Biochemist: A lone tyrosine sits in a loop at the binding site of our target, a bacterial GrpB family protein.

The target sequence is: MHIHHIGSTSIPGMSAKPVIDILIEVNDLGSAARFEKGMKMLGYESKGENGIPGRRFFQKGGRKRTHHVHLYESGHPDIRRHLAFRDYLISHPERAEEYAALKMKLAEMFPLDMAGYVDGKNGWIKETERLAEQWEKAGEDR

The starting minibinder, 72 residues long, is: MNEFLLDFVITRMKITYQEIMRIFEIREKNKDKEVNKKAEKRIEEILKRLRLELEAYKDILKVAEEIEKEDQ

Structural biologist: The structures and binding effects here, however plausible, are all computed rather than measured.

Biochemist: Would E53I+I67Y, the first round, count as affinity-maturing?

Structural biologist: No, predicted affinity stays about flat. On binder helix 2, Ile53 loses glutamate's hydrogen bond to target His5 but packs against His5 and Ile20. Tyr67 trades contact with target Arg34 for a hydrogen bond to the Asp28 backbone. The starting design remains the running best.

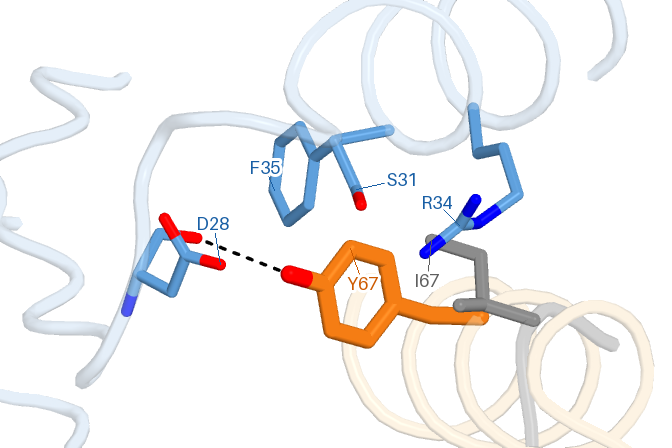
I67Y, with the old side chain gray, the new one orange, and target Asp28, Ser31, Arg34 and Phe35 blue. These views use one predicted model apiece and draw its polar contacts as dashes; the text follows the consensus of the predictions, so the two can differ.

Biochemist: Would E53D+D71E be a gain or a loss for binding?

Structural biologist: A predicted loss, with no reliable placement of the binder. Both charges are conserved, so altered reach toward target His5 or Arg34 may matter, but I can't separate the substitutions.

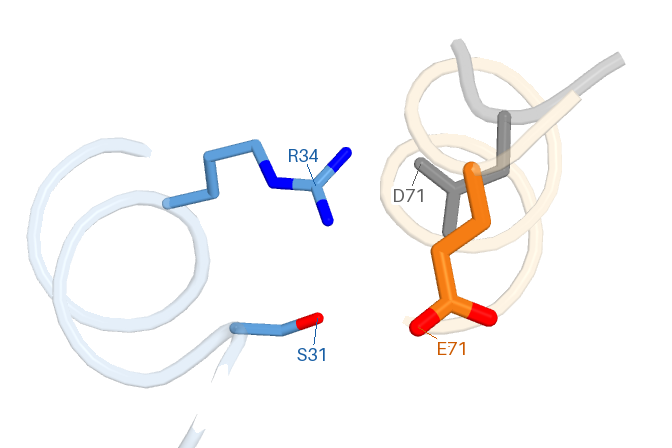
D71E, overlaid on the earlier pose, with target Ser31 and Arg34.

Biochemist: Tell me plainly whether D59V+E70T helps or harms binding.

Structural biologist: It harms predicted binding greatly, leaving the pose uncertain. Binder Asp59 and Glu70 form salt bridges with target Lys60 and Arg34, respectively, and neither replacement carries a charge.

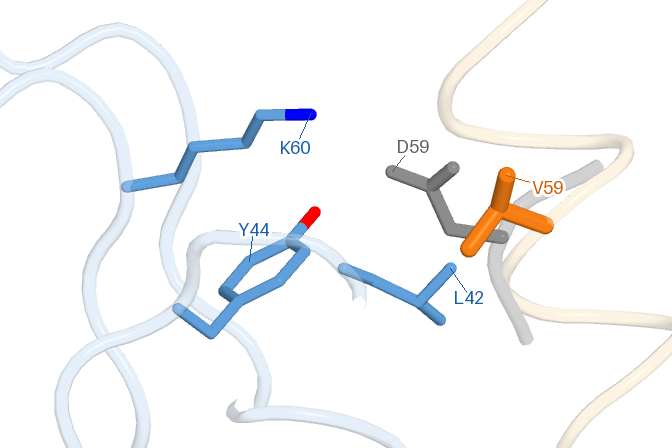
D59V with target Leu42, Tyr44 and Lys60.

Biochemist: Does R12Y+E70Q mature affinity?

Structural biologist: No, it sharply erodes predicted affinity, and no dependable pose emerges. Arg12, on binder helix 1, only grazes target His5, while Gln70 lacks the charge that pairs with target Arg34. Either substitution could be responsible.

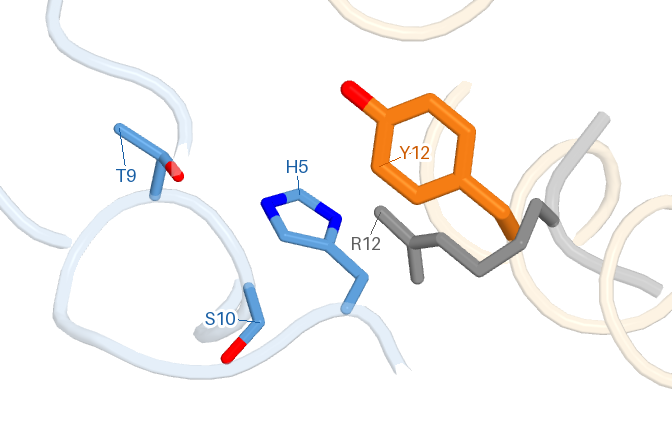
R12Y with target His5, Thr9 and Ser10.

Biochemist: Is E53M a gain or a loss?

Structural biologist: Neither one, as modelled. Met53 still lies against target His5, now joined by binder Phe8, so the glutamate's hydrogen bond looks dispensable.

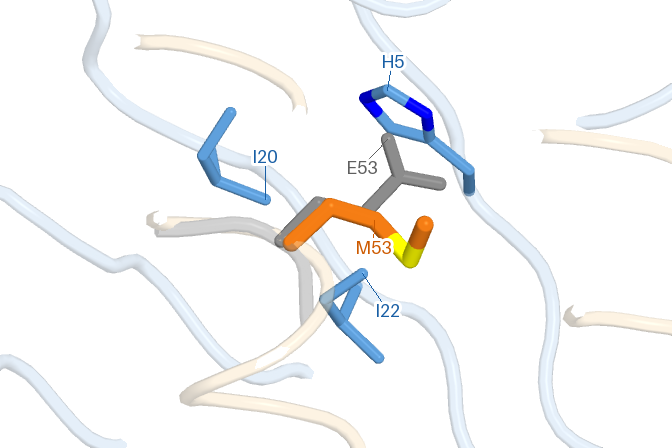
E53M with target His5, Ile20 and Ile22.

Biochemist: Does D59V alone help or harm?

Structural biologist: It harms predicted binding severely, and the binder has no convincing position. Asp59 rests against target Leu42 and Tyr44, hydrogen-bonds to that tyrosine and pairs with Lys60. Valine can make neither polar interaction, which probably explains the damage.

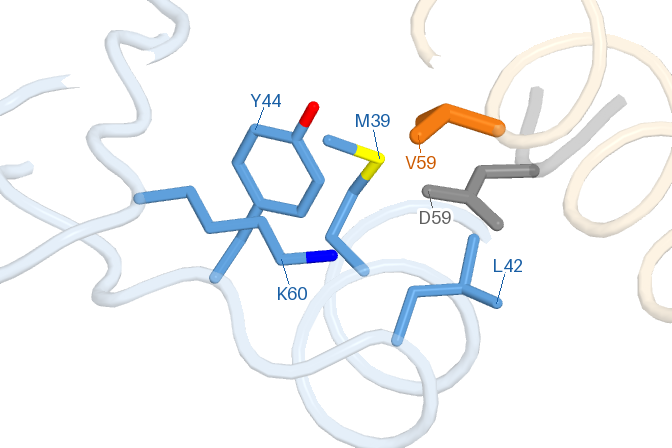
D59V with target Met39, Leu42, Tyr44 and Lys60.

Biochemist: Would you call I60T affinity-maturing?

Structural biologist: No, computed affinity falls steeply, with no trustworthy pose. Binder Ile60 nestles among target Met1, Ile3 and Ile24. Threonine is smaller and presumably brings a hydroxyl into hydrophobic surroundings that cannot satisfy it.

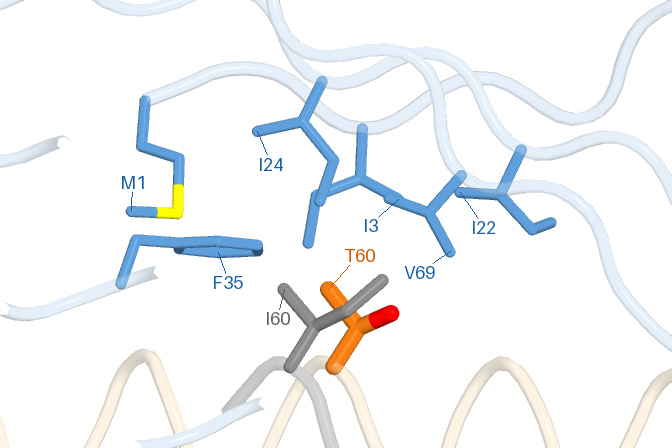
I60T with target Met1, Ile3, Ile22, Ile24, Phe35 and Val69.

Biochemist: Gain or loss for E55L?

Structural biologist: Neither, by prediction. Leu55 gives up the salt bridge to target Lys60 but keeps the packing against His67. Binder Asp59 also pairs with that lysine, perhaps making this bridge expendable.

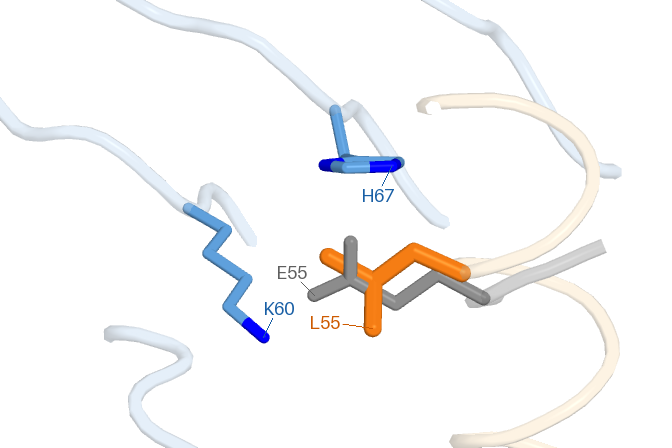
E55L with target Lys60 and His67.

Biochemist: Tell me whether K37P helps or harms.

Structural biologist: It helps predicted binding and becomes the running best. Position 37, in binder helix 2, has no steady target contact before or after. Elsewhere, binder Asn2 gains target Met1, Phe8 gains Met1 and His2, and binder Phe4 leaves His2. Proline restricts the backbone and might adjust how the helices sit, but the contacts don't establish the cause.

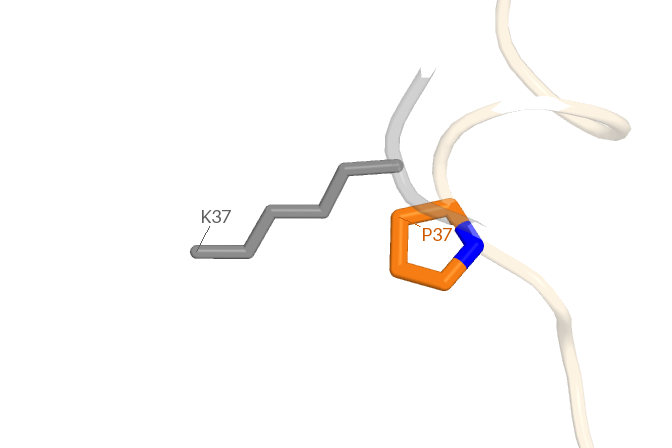
K37P, with no target residue near enough to draw.

Biochemist: On that background, does I67M+D71L mature affinity?

Structural biologist: No, it erodes modelled affinity. Met67 exchanges target Ser31 for Met1, and Leu71 touches target Arg34 without the former salt bridge. Helix 1 contacts also shift, so no single cause stands out.

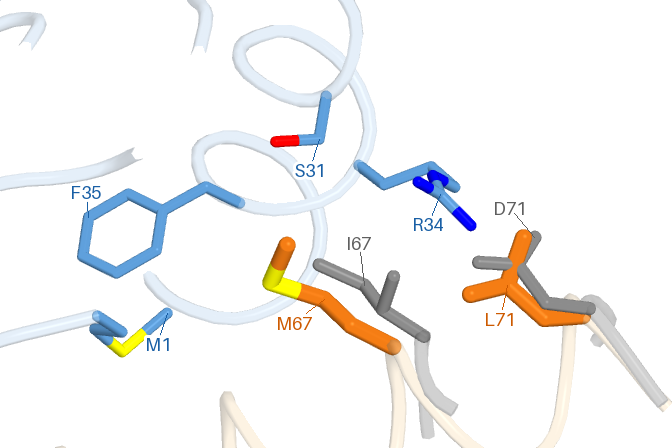
I67M+D71L with target Met1, Ser31, Arg34 and Phe35.

Biochemist: Would L52Q be a gain or a loss?

Structural biologist: A predicted loss. Binder Leu52 packs against target Pro18, Ile20, Thr66 and His67. Glutamine keeps the backbone hydrogen bond to His67 and adds bonds to the Pro18 and Thr66 backbones, but packs only against Ile20. Binder Lys48 and Arg49 lose contacts too. The new bonds apparently don't repay the lost hydrophobic fit.

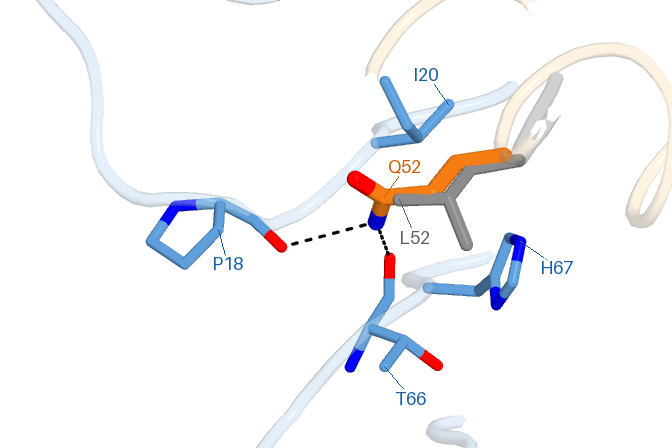
L52Q with target Pro18, Ile20, Thr66 and His67.

Biochemist: Plainly, does D71N help or harm?

Structural biologist: Neither, really, in the prediction. Asn71 replaces the salt bridge to target Arg34 with a hydrogen bond, suggesting that a neutral polar partner suffices. The running best keeps Asp71.

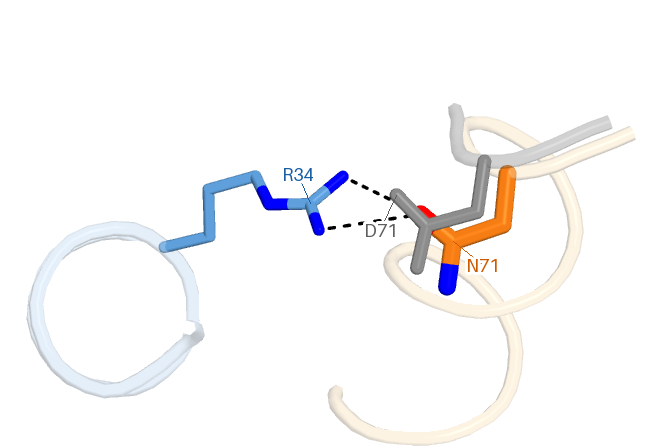
D71N with target Arg34.

Biochemist: Would F4R+F8I be considered affinity-maturing?

Structural biologist: Yes, it matures predicted affinity, and both join K37P in the running best. Ile8 keeps target Met1 and His2 and adds Ile3, while binder Leu5 gains target Ile3 and Phe35, though a few other contacts go. Binder loop position 4 only brushes Met1 either way. The smaller, branched side chain at 8 may seat helix 1 better, but neither substitution can take sole credit.

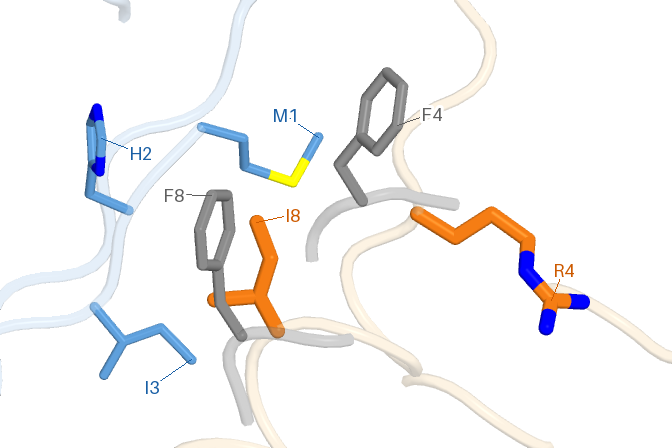
F4R+F8I with target Met1, His2 and Ile3.

Biochemist: Is I8M+D71W a gain or a loss?

Structural biologist: A large predicted loss. Met8 retains target His2 but loses Met1 and Ile3, and Trp71 leans on target Arg34 with no salt bridge. Weakened contacts at both ends of the binder chain may add up.

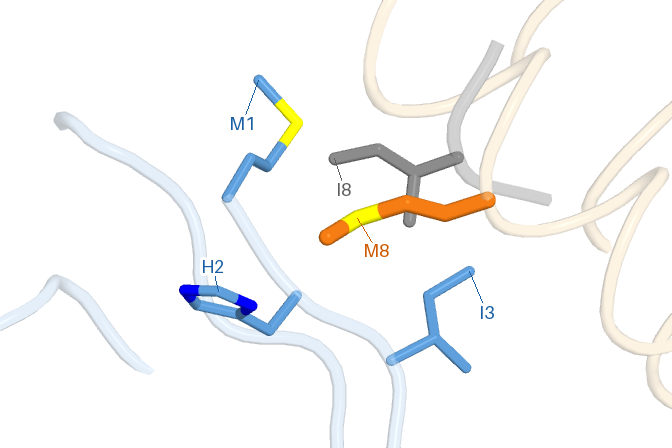
I8M with target Met1, His2 and Ile3.

Biochemist: Does R49W+V63Q help or harm?

Structural biologist: It harms computed binding badly, and the pose is unresolved. Binder Arg49 lies against target Thr9 and Ile20 and hydrogen-bonds to the Met14 backbone. Binder Val63 fits against target Phe35, Gly38 and Met39. Tryptophan's bulk or glutamine's length and polarity could spoil those fits.

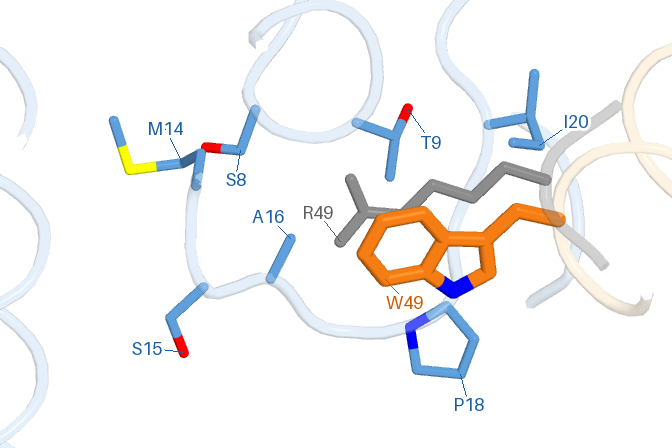
R49W with target Thr9, Met14, Ile20 and neighbouring residues.

Biochemist: Is I8L+E55Y affinity-maturing?

Structural biologist: No, expected affinity declines. Leu8 keeps isoleucine's partners, whereas Tyr55 loses the bridge to target Lys60 and scarcely reaches His67. Since E55L tolerates losing that bridge, lost packing or leucine's different shape seems the likelier cause.

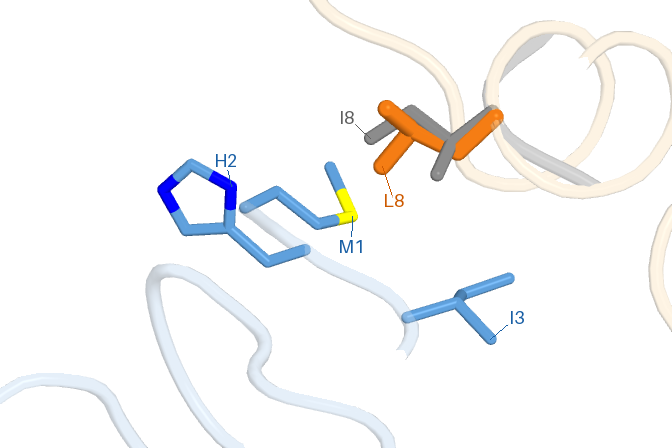
I8L with target Met1, His2 and Ile3.

Biochemist: And L5A+E53L, gain or loss?

Structural biologist: A loss, as modelled. Ala5 keeps target Met1 but loses Ile3 and Phe35, and binder Ile8 loses its contacts too. Leu53 packs against target His5 and Ile20 without the hydrogen bond. Other hydrophobic residues are tolerated at 53, so I suspect the alanine, though this round doesn't isolate it.

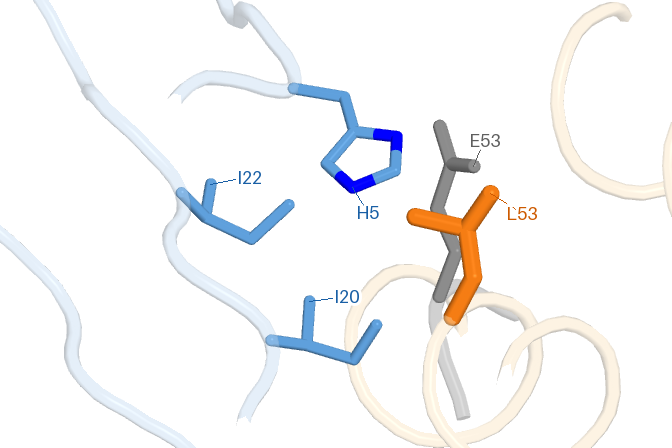
E53L with target His5, Ile20 and Ile22.

Biochemist: Which design comes out best overall?

Structural biologist: The one carrying F4R+F8I+K37P, predicted to be far better than the start, with a confidently modelled interface.

Its sequence is: MNERLLDIVITRMKITYQEIMRIFEIREKNKDKEVNPKAEKRIEEILKRLRLELEAYKDILKVAEEIEKEDQ

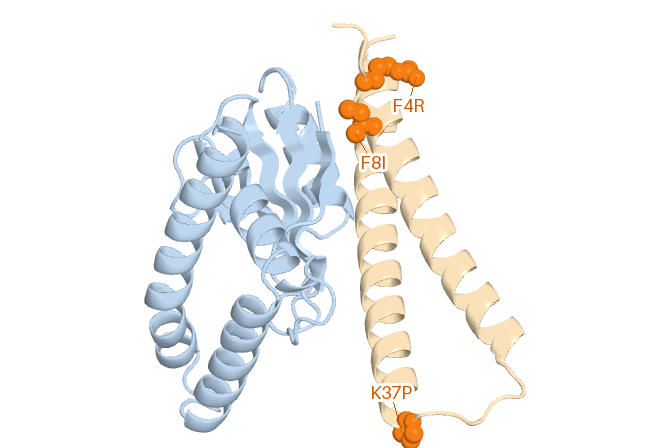
The final complex, with the target pale blue, the binder pale orange and side chains changed from the start as orange spheres.

Biochemist: So what does this target want from a binder?

Structural biologist: The predictions favor hydrophobic packing with a few well-placed polar partners. The clearest cases are on binder helix 2: Leu52 against target Pro18, Ile20 and His67, Ile60 against target Ile24, and the Asp59 carboxylate engaging target Tyr44 and Lys60. Avoid polar replacements at 52 and 60, or a hydrophobic one at 59.

Paired substitutions suggest, less firmly, keeping the binder's aliphatic Leu5 and Ile8 against the target's N-terminus, compact Val63 against its helix, Arg49 within reach of its Met14 backbone, and acidic Glu70 beside its Arg34. Binder Pro37 is favored without steady contact, while Arg4's contribution is unknown.

There is more freedom at binder positions 53, which accepts methionine, 55, which accepts leucine, and 71, which accepts asparagine. Still, designs with glutamate, leucine or tryptophan at 71 all fare worse, each alongside another substitution, so the predictions favor a short polar side chain there.